# Design review: a nanobody against an Achromobacter cupin protein

The target is the (S)-ureidoglycine aminohydrolase cupin domain-containing protein from Achromobacter.

Target sequence: MPDNNARLIRFNGGPMVDPVPGKPKQPLTGDASFLSVKAFDHQKARAGVWESTAGTFQANNAGYIEFGYIVEGACRLVDPDGTVHALEVGDAFVMPEGYSGRWEVDQAVKKIYFISVTQ

Starting nanobody, numbered sequentially rather than by an antibody scheme: EVQLVESGGGQVETGGSLRLSCQASGSISSIFAMAWFRQRPGKEREFVATISWSSGSTTYGSSVKGRFTISRDNAKSTVYLQMNSLKPEDTAVYYCYAFRLRGSSWGQGTQVTVSS

Folding the sequences together gives this model.
């Protein structure tokens, strides 16, 4: 059913949630630094932009499913069984809940994301 | 297409103060946040401070919290970094950064040198 109170939220030109610097919770190599903003933050879902500088770190997707799309830079996601997924601008992916692979960032990477909260 | 011009760097004694400026031009309505990063000699570039373009909310790196203040003047499209209680380890090239969806921009950097 339509909801006449719902409004489109654009990333460009829309209200962005305050920027948050960050660090990996489980770094492996290097000294990666994150910067992220939220375009949408809701009980069941979040969406925004995230970037990382060079480094290697564990993914930790407990409690959510994540869709991502690379808008700048490149990285690899390496599954627990060692399968390597090279990702570059234009690649879309899903990290299922509990995904425990690792990020490998040689220089920098930026993605848009949508997170569905499962908990 | 955002251009950034830093100014205000220079040489100062330990305990002194400096104020850096970063003026943005071009597609400034596309900026999510402005940030300062620095590159100390022999080190990788590290986060210093950020401010939301729309809300003015700020966040600081742990090594500068309490000593540095980021602020903005949206009418002048300018972001400032007030640096107080400077230490020799603050010696670095300071870079302004515009965080955008695509085509994030860096300034050319401004040198800050803190002598003992």
């Amino acid at each position: 059913m339509p909801d006449n109170n719902a409004r489109l939220i654009r990333f460009n030109g829309g209200p962005m949630v305050d920027p948050v610097p960050g660090k990996p919770k489980q770094p492996l190599t290097g000294d990666a630094s994150f910067l992220s903003v939220k375009a949408f933050d809701h009980q069941k879902a979040r969406a925004g932009v995230w970037e990382s500088t060079a480094g290697t770190f564990q993914a930790n997707n407990a409690g959510y499913i994540e869709f991502g799309y690379i808008v700048e830079g490149a990285c690899r996601l390496v599954d627990p069984d060692g399968t390597v997924h090279a990702l570059e601008v234009g690649d879309a992916f899903v990290m299922p809940e509990g995904y425990s692979g690792r990020w490998e960032v040689d220089q920098a990477v930026k993605k848009i994301y949508f997170i569905s909260v499962t908990q | 297409e955002v251009q950034l011009v830093e100014s205000g760097g220079g040489q100062v004694e330990t305990g002194g103060s400096l104020r850096l400026s970063c003026q943005a031009s071009g597609s400034i309505s596309s900026i999510f946040a402005m940030a300062w990063f620095r590159q100390r000699p022999g080190k990788e570039r590290e986060f210093v401070a950020t401010i939301s373009w729309s809300s003015g909310s700020t966040t600081y790196g742990s090594s500068v919290k309490g000593r540095f203040t980021i602020s903005r003047d949206n009418a002048k499209s300018t972001v400032y970094l007030q640096m107080n209680s400077l230490k020799p380890e603050d010696t670095a090239v300071y870079y302004c950064y515009a965080f955008r969806l695509r085509g994030s921009s860096w300034g050319q950097g401004t040198q800050v040198t803190v002598s003992s």

Every structure and outcome here is a computed prediction, not an experimental measurement.

## CDR1 and its neighbouring loops

The first variant puts valine in place of the binder's Phe32 in CDR1 and lysine in place of Ser57 in CDR2. Phe32 rests on the target's Met16, Val37 and Val49, while Ser57 hydrogen-bonds to its Asp18. Introducing the pair is predicted to lower binding, and no reliable pose emerges. Valine may be too small to cover that hydrophobic patch, though the lysine could also be responsible.

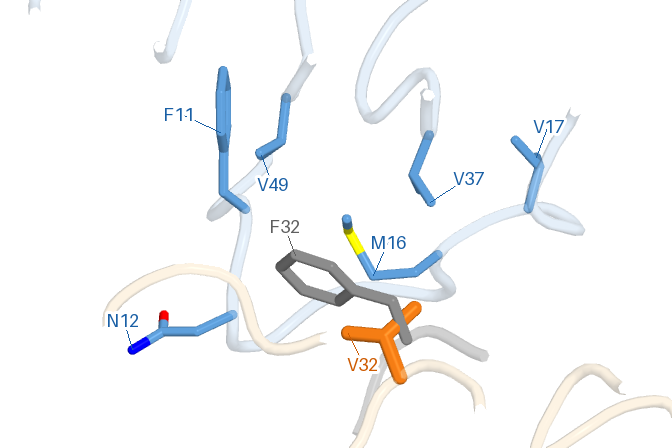
Valine in place of Phe32 near the target's Met16, Val37 and Val49, with the old side chain gray, the new one orange and target residues blue. Each close-up shows one of several predicted models, with close polar atoms joined by dashes; a bond that most other predictions lack is treated as absent in the text.

Next, tyrosine goes in place of Phe32, and serine in place of CDR2's Thr59, which lies against the target's Pro21. This variant is predicted to perform better than the starting design, and both changes carry forward. Tyr32 keeps the hydrophobic contacts and adds a hydrogen bond to the backbone of the target's Phe11, while Ser59 still meets Pro21. The new bond is a plausible reason, but neither change is tested alone.

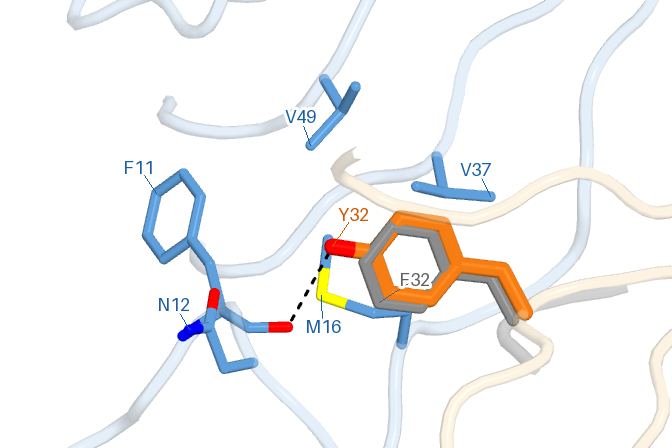
Tyrosine in place of Phe32, with the target's Phe11, Met16, Val37 and Val49.

In CDR3, threonine goes in place of Arg100 and tyrosine in place of Leu101. Arg100 makes a backbone hydrogen bond with the target's Lys110, and Leu101 leans on its Asn12. The prediction is a large regression from the best design so far. Without a dependable pose, the contacts cannot show which change matters.

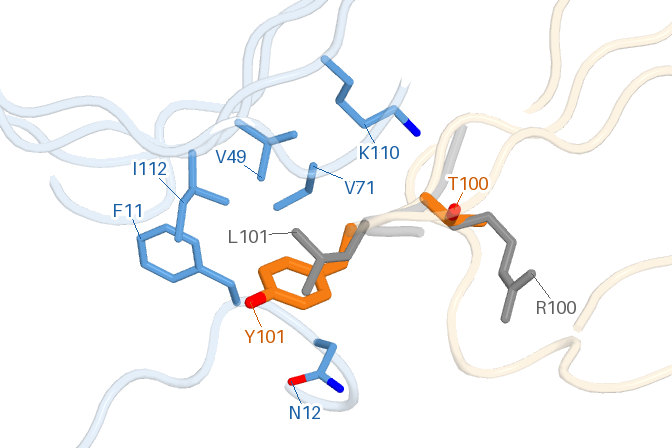
Threonine in place of Arg100 and tyrosine in place of Leu101, near the target's Phe11, Asn12 and Lys110.

## Around the target's Met16, Asp18 and Pro19

Two CDR2 changes come together: asparagine in place of Ser52, which touches the target's Pro19, and threonine in place of Ser57, which bonds to its Asp18. The variant is expected to bind more weakly than the best design so far. Yet Asn52 keeps Pro19 and gains a hydrogen bond to Asp18, and Thr57 preserves the serine's contacts. The contacts leave the loss unexplained, and an added bond evidently does not guarantee a gain.

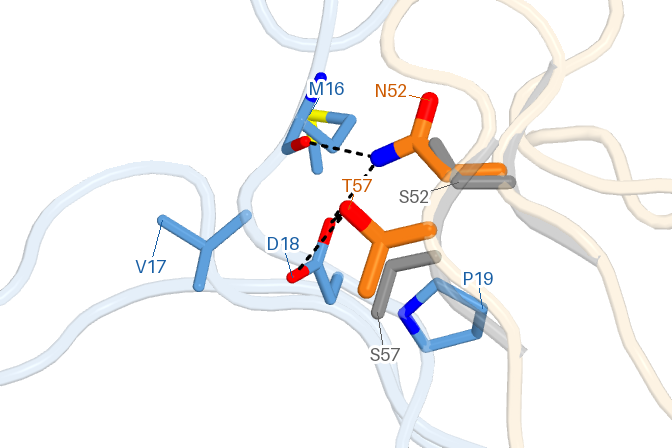
Asparagine in place of Ser52 and threonine in place of Ser57, beside the target's Asp18 and Pro19.

Arginine goes in place of CDR2's Ser54, which only grazes the target's Met16. The modelled complex appears about as stable as before, so the serine stays. Arg54 lies against Met16 and hydrogen-bonds to its backbone. Elsewhere, the binder's Thr50 shifts from the target's Pro19 to Pro21, and the binder's Phe37 and Ser52 gain contact with the target's Leu35 and Asp18, respectively. The cost of ordering a long, flexible side chain may offset these gains.

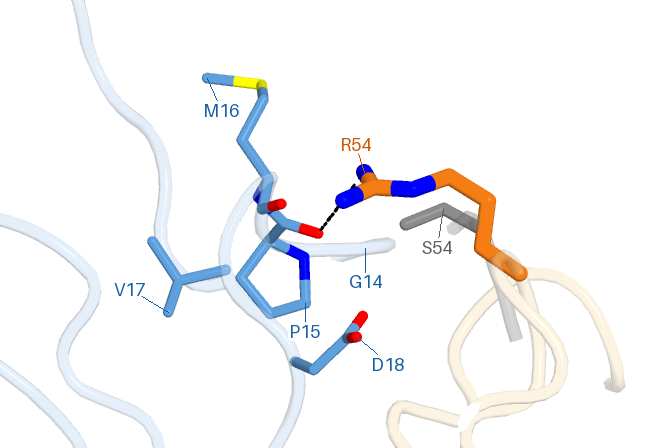
Arginine in place of Ser54, with the target's Pro15, Met16 and Asp18.

In CDR1, aspartate goes in place of Ser30, which has no consistent target contact, and serine in place of Ala33, which sits on the target's Pro19. The variant performs better in prediction and becomes the best design so far. Asp30 just brushes the target's Gly13, and Ser33 stays on Pro19. The binder's framework residues Phe37 and Phe47 now reach the target's Leu35, and its Phe99 reaches Pro19 as Thr50 lets go. This suggests a subtle reseating of the binder, which cannot be credited to either change alone.

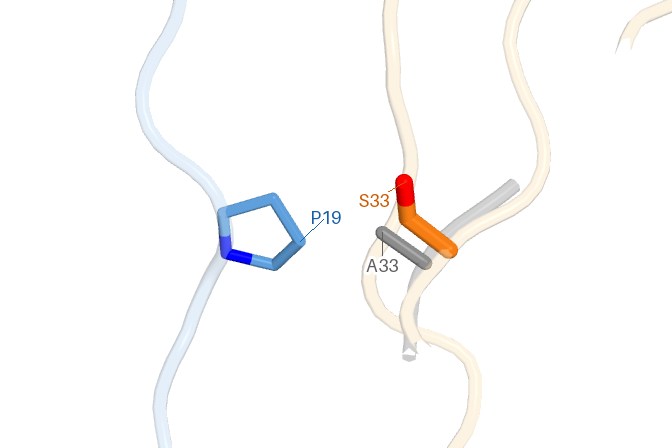
Serine in place of Ala33, against the target's Pro19.

Asparagine goes in place of CDR2's Ser57, which both touches and hydrogen-bonds to the target's Asp18. Introducing it is predicted to raise binding, and it is retained. Asn57 makes the same kinds of contact, so the contacts alone do not explain the gain. Its amide may meet the carboxylate at a more comfortable distance or angle.

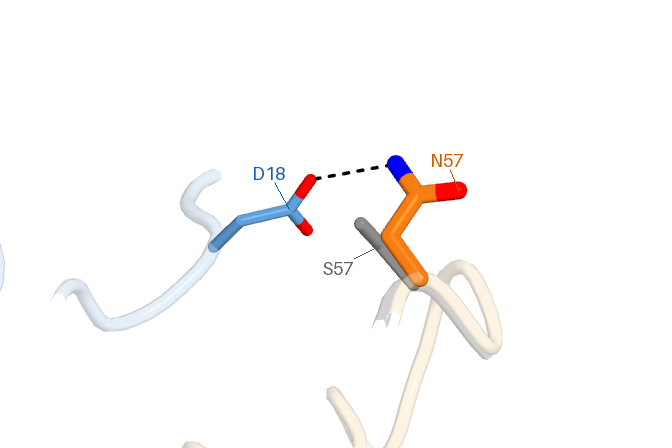
Asparagine in place of Ser57, next to the target's Asp18.

## Where the loops meet the target's Phe11 and Lys110

Phenylalanine goes in place of CDR2's Ser55, a hydrogen-bond partner of the target's Asp18, and arginine in place of Leu101. In the best design so far, Leu101 nestles against the target's Phe11, Asn12 and Val49 and makes a backbone bond with its Lys110. The variant is predicted to perform far worse, and its placement is uncertain. Phenylalanine cannot supply the serine's bond, and arginine brings charge to a largely nonpolar spot, so either could be costly.

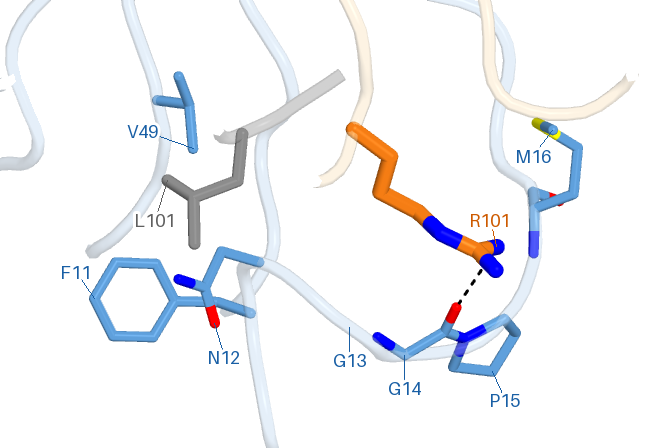
Arginine in place of Leu101, near the target's Phe11, Asn12 and Val49.

Two CDR1 positions revert, with serine in place of Asp30 and phenylalanine in place of Tyr32. Asp30 skims the target's Gly13, while Tyr32 now covers its Phe11, Val37 and Val49 and bonds to the Phe11 backbone. The result is a large predicted step backward. Ser30 makes no lasting contact, and Phe32 lies on Met16, Val37 and Val49, losing Phe11. This fits a role for the tyrosine hydroxyl, although losing Asp30 may also count.

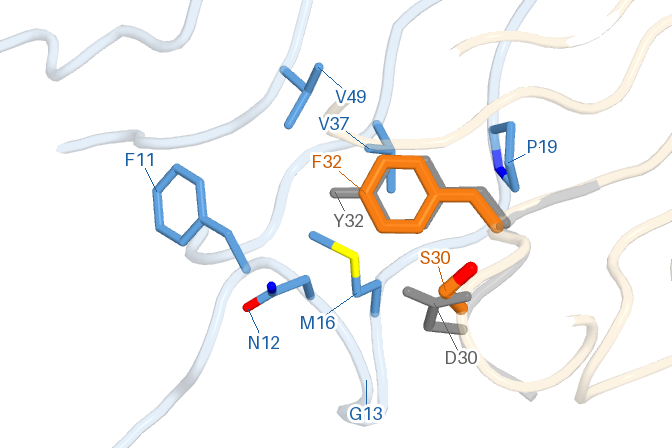
Serine in place of Asp30 and phenylalanine in place of Tyr32, with the target's Phe11, Gly13, Met16, Val37 and Val49.

A single change puts histidine in place of Arg100, whose contact is a backbone bond with the target's Lys110. The variant is expected to bind far more weakly, and it finds no trustworthy pose. The arginine side chain therefore seems to matter in a way its contacts do not reveal, perhaps by supporting the shape of CDR3.

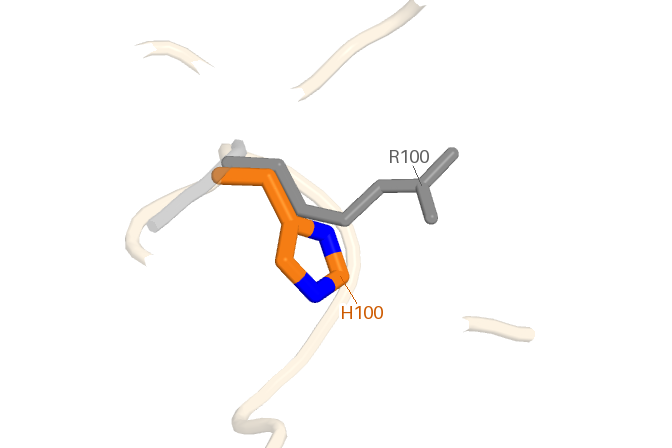
Histidine in place of Arg100, with no target residue near enough to be drawn.

Proline goes in place of Tyr32, the partner of the target's Phe11, Val37 and Val49, and threonine in place of CDR3's Arg102, which scarcely reaches its Glu72. The modelled complex appears far less stable, with no settled binding position. Proline lacks both the aromatic ring and the hydroxyl and may distort CDR1. That makes it the likelier cause, though threonine also removes a positive charge near Glu72.

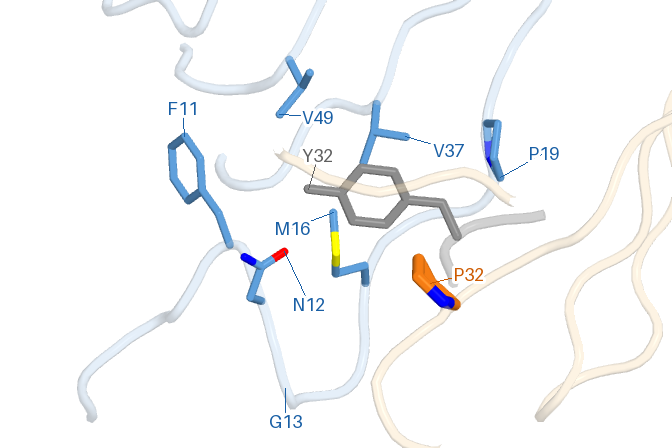
Proline in place of Tyr32, near the target's Phe11, Val37 and Val49.

Tryptophan goes in place of both Asp30, at the fringe of the target's Gly13, and Arg100, backbone-bonded to its Lys110. In prediction, the variant performs far worse than the best design so far, and no pose is convincing. Since histidine alone at position 100 is already damaging, the result says little about position 30.

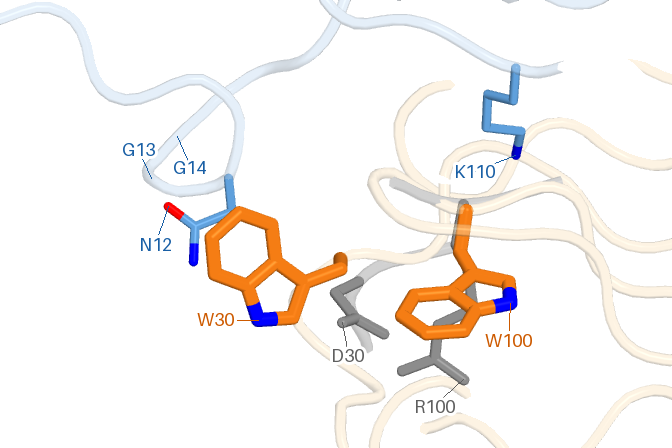
Tryptophan in place of both Asp30 and Arg100, with the target's Asn12, Gly13 and Lys110.

## CDR3 and its partners along the target's strands

Tyrosine goes in place of Asp30, beside the target's Gly13, and histidine in place of CDR3's Ser104, which hydrogen-bonds to its Lys110. Introducing them is predicted to lower binding sharply. Tyr30 rests on the target's Asn12 and Gly13, while His104 and the binder's Arg45 make backbone bonds with the target's Glu72 and Thr53, respectively. However, the binder's Phe99, Leu101 and position 104 lose their contacts with Lys110, and Gly103 loses its bond to Glu72. The new contacts apparently cannot make up for this disturbance of CDR3.

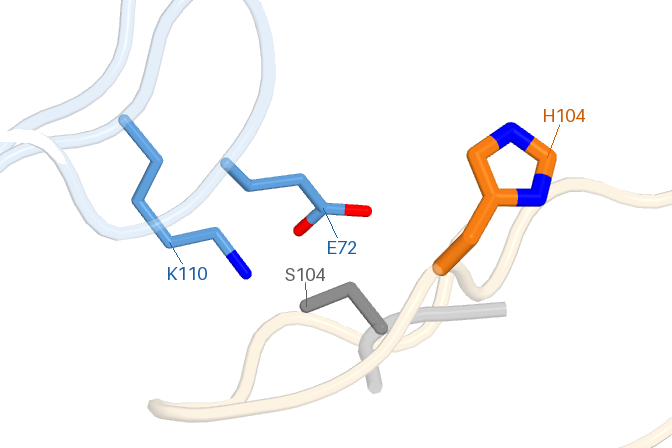
Histidine in place of Ser104, by the target's Glu72 and Lys110.

Methionine goes in place of Phe99 and isoleucine in place of Leu101. Phe99 sits among the target's Pro19, Leu35, Ser36, Val37, Val49, Glu51 and Lys110, with Leu101 on the adjoining Phe11, Asn12 and Val49. The variant is predicted to perform far worse and cannot be placed reliably. Both replacements are hydrophobic, which suggests that shape matters at one or both sites.

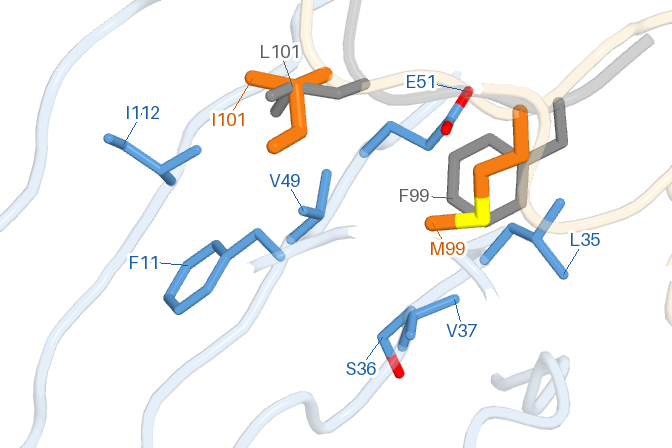
Methionine in place of Phe99 and isoleucine in place of Leu101, among the target's Phe11, Leu35, Val37 and Val49.

Threonine in place of Arg100 and tyrosine in place of Leu101 return, now alongside Asp30, Ser33 and Asn57. Both old residues make backbone bonds with the target's Lys110, and the leucine touches its Phe11, Asn12 and Val49. The prediction is again a large regression. This time a pose forms: Thr100 keeps its bond, but Tyr101 retains only Phe11 and Asn12. The framework's Phe37 and Glu44 leave the target's Leu35 and Ala54, although a like-charge approach between the binder's Glu46 and the target's Asp31 also disappears. Tyrosine may be too bulky to seat on Val49, but losing arginine could suffice.

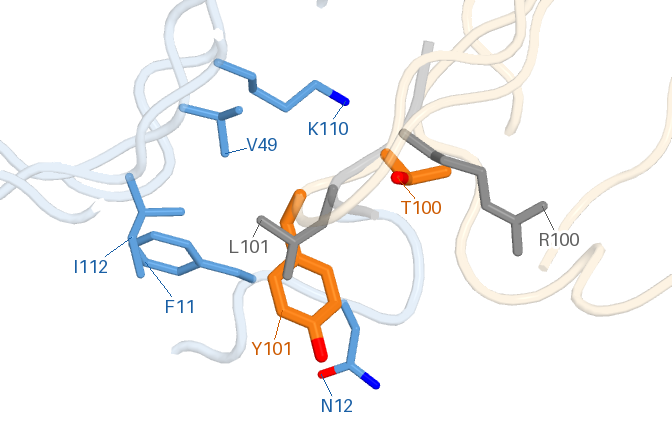
Threonine in place of Arg100 and tyrosine in place of Leu101, with the target's Phe11, Asn12, Val49 and Lys110.

Asparagine goes in place of Phe99, which covers the target's Leu35, Val37 and Val49, and lysine in place of Ser104, a partner of its Lys110. The variant is expected to bind far more weakly, and its pose is unresolved. A small polar amide would leave the hydrophobic surface poorly covered, and the new lysine could repel Lys110.

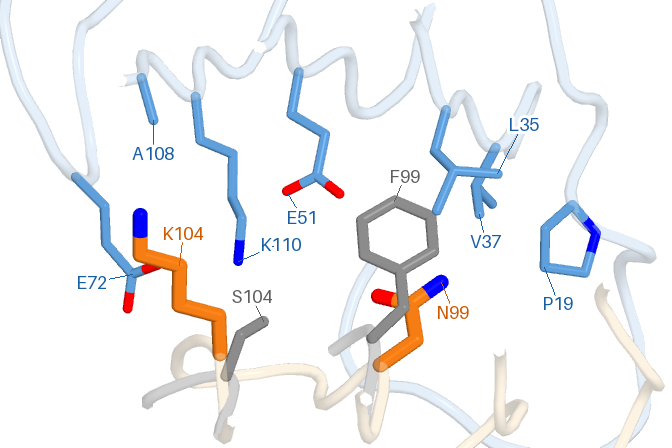
Asparagine in place of Phe99 and lysine in place of Ser104, laid onto the earlier design's pose near the target's Leu35, Val37, Glu72 and Lys110.

Lysine goes in place of Ser55, bonded to the target's Asp18, and methionine in place of Leu101, which touches its Phe11, Asn12, Val49 and Lys110. The modelled complex appears far less stable. Despite its opposite charge, Lys55 only grazes Asp18, along with Met16. Met101 keeps Asn12 and Val49 and reaches the target's Ile112, but gives up Phe11 and Lys110. The binder's Ser52, Gly103 and Ser104 also lose hold of Asp18, Glu72 and Lys110, respectively, suggesting that both loops loosen.

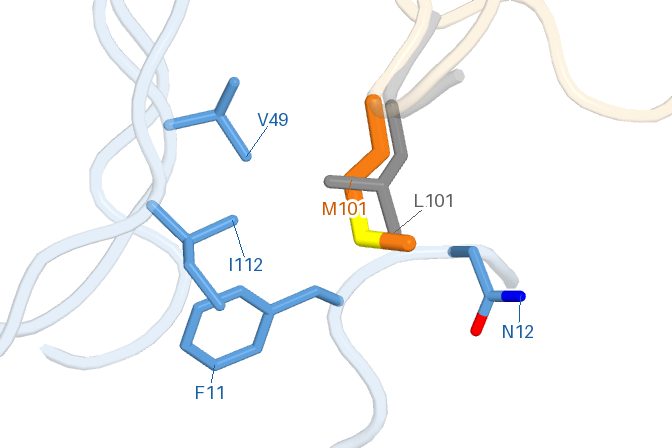
Methionine in place of Leu101, with the target's Phe11, Asn12, Val49 and Ile112.

Leucine goes in place of Ser54, at the edge of the target's Met16, and glycine in place of Ser104, bonded to its Lys110. The variant performs far worse in prediction and yields no credible pose. Position 54 tolerated arginine earlier, so suspicion falls on glycine, which lacks the hydroxyl and adds flexibility. An effect of leucine remains possible.

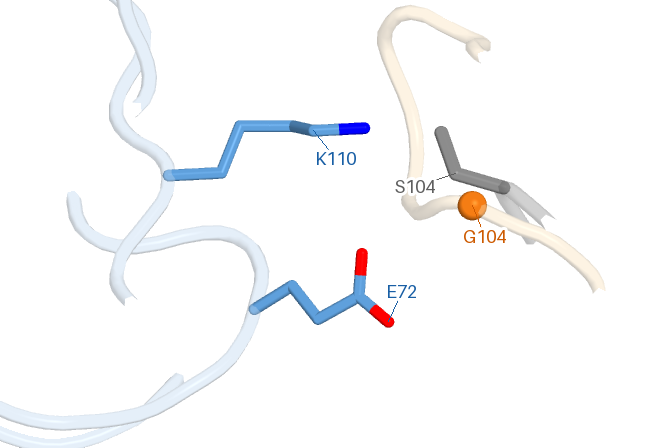
Glycine in place of Ser104, near the target's Glu72 and Lys110.

## The interface as a whole

The best design overall carries Asp30, Tyr32, Ser33, Asn57 and Ser59. It is predicted to bind far better than the start, with a confidently modelled interface.

Final nanobody: EVQLVESGGGQVETGGSLRLSCQASGSISDIYSMAWFRQRPGKEREFVATISWSSGNTSYGSSVKGRFTISRDNAKSTVYLQMNSLKPEDTAVYYCYAFRLRGSSWGQGTQVTVSS

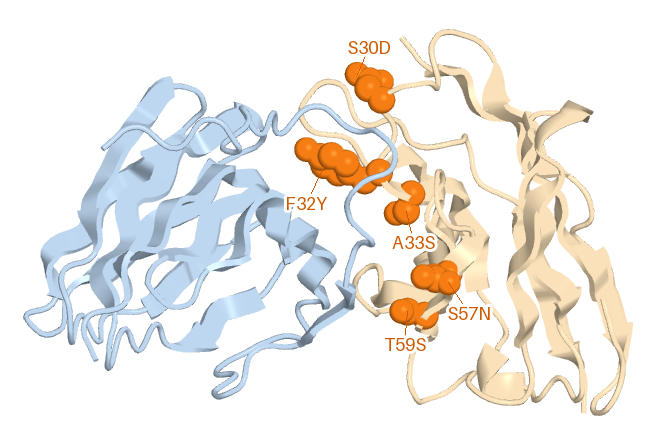
The final complex, with the target pale blue, the binder pale orange and side chains that differ from the start as orange spheres.

The predictions favor a closely fitted hydrophobic centre on the target's Phe11, Leu35, Val37 and Val49. The binder supplies it with aromatic Phe99, leucine at 101 and tyrosine at 32, whose hydroxyl can reach the Phe11 backbone. Its Tyr97 adds packing and a hydrogen bond to the target's Glu51, while framework Phe37 and Phe47 help cover Leu35.

Around that centre, they favor compact, neutral, polar side chains: Ser52, Ser55 and Asn57 around the target's Asp18, Ser33 on its Pro19 and Ser59 on its Pro21. They also favor keeping Arg100 and Ser104, along with the CDR3 backbone bonds to the target's Lys110 and Glu72.

The changes to avoid are replacing Arg100, removing the aromatic rings at 32 or 99, reshaping position 101, and putting large residues at 55 or 104. Apart from Arg100, these warnings rest on paired changes. Extra contacts at peripheral positions such as 30 and 54 are not enough for a predicted gain, least of all when CDR3 loses its hold.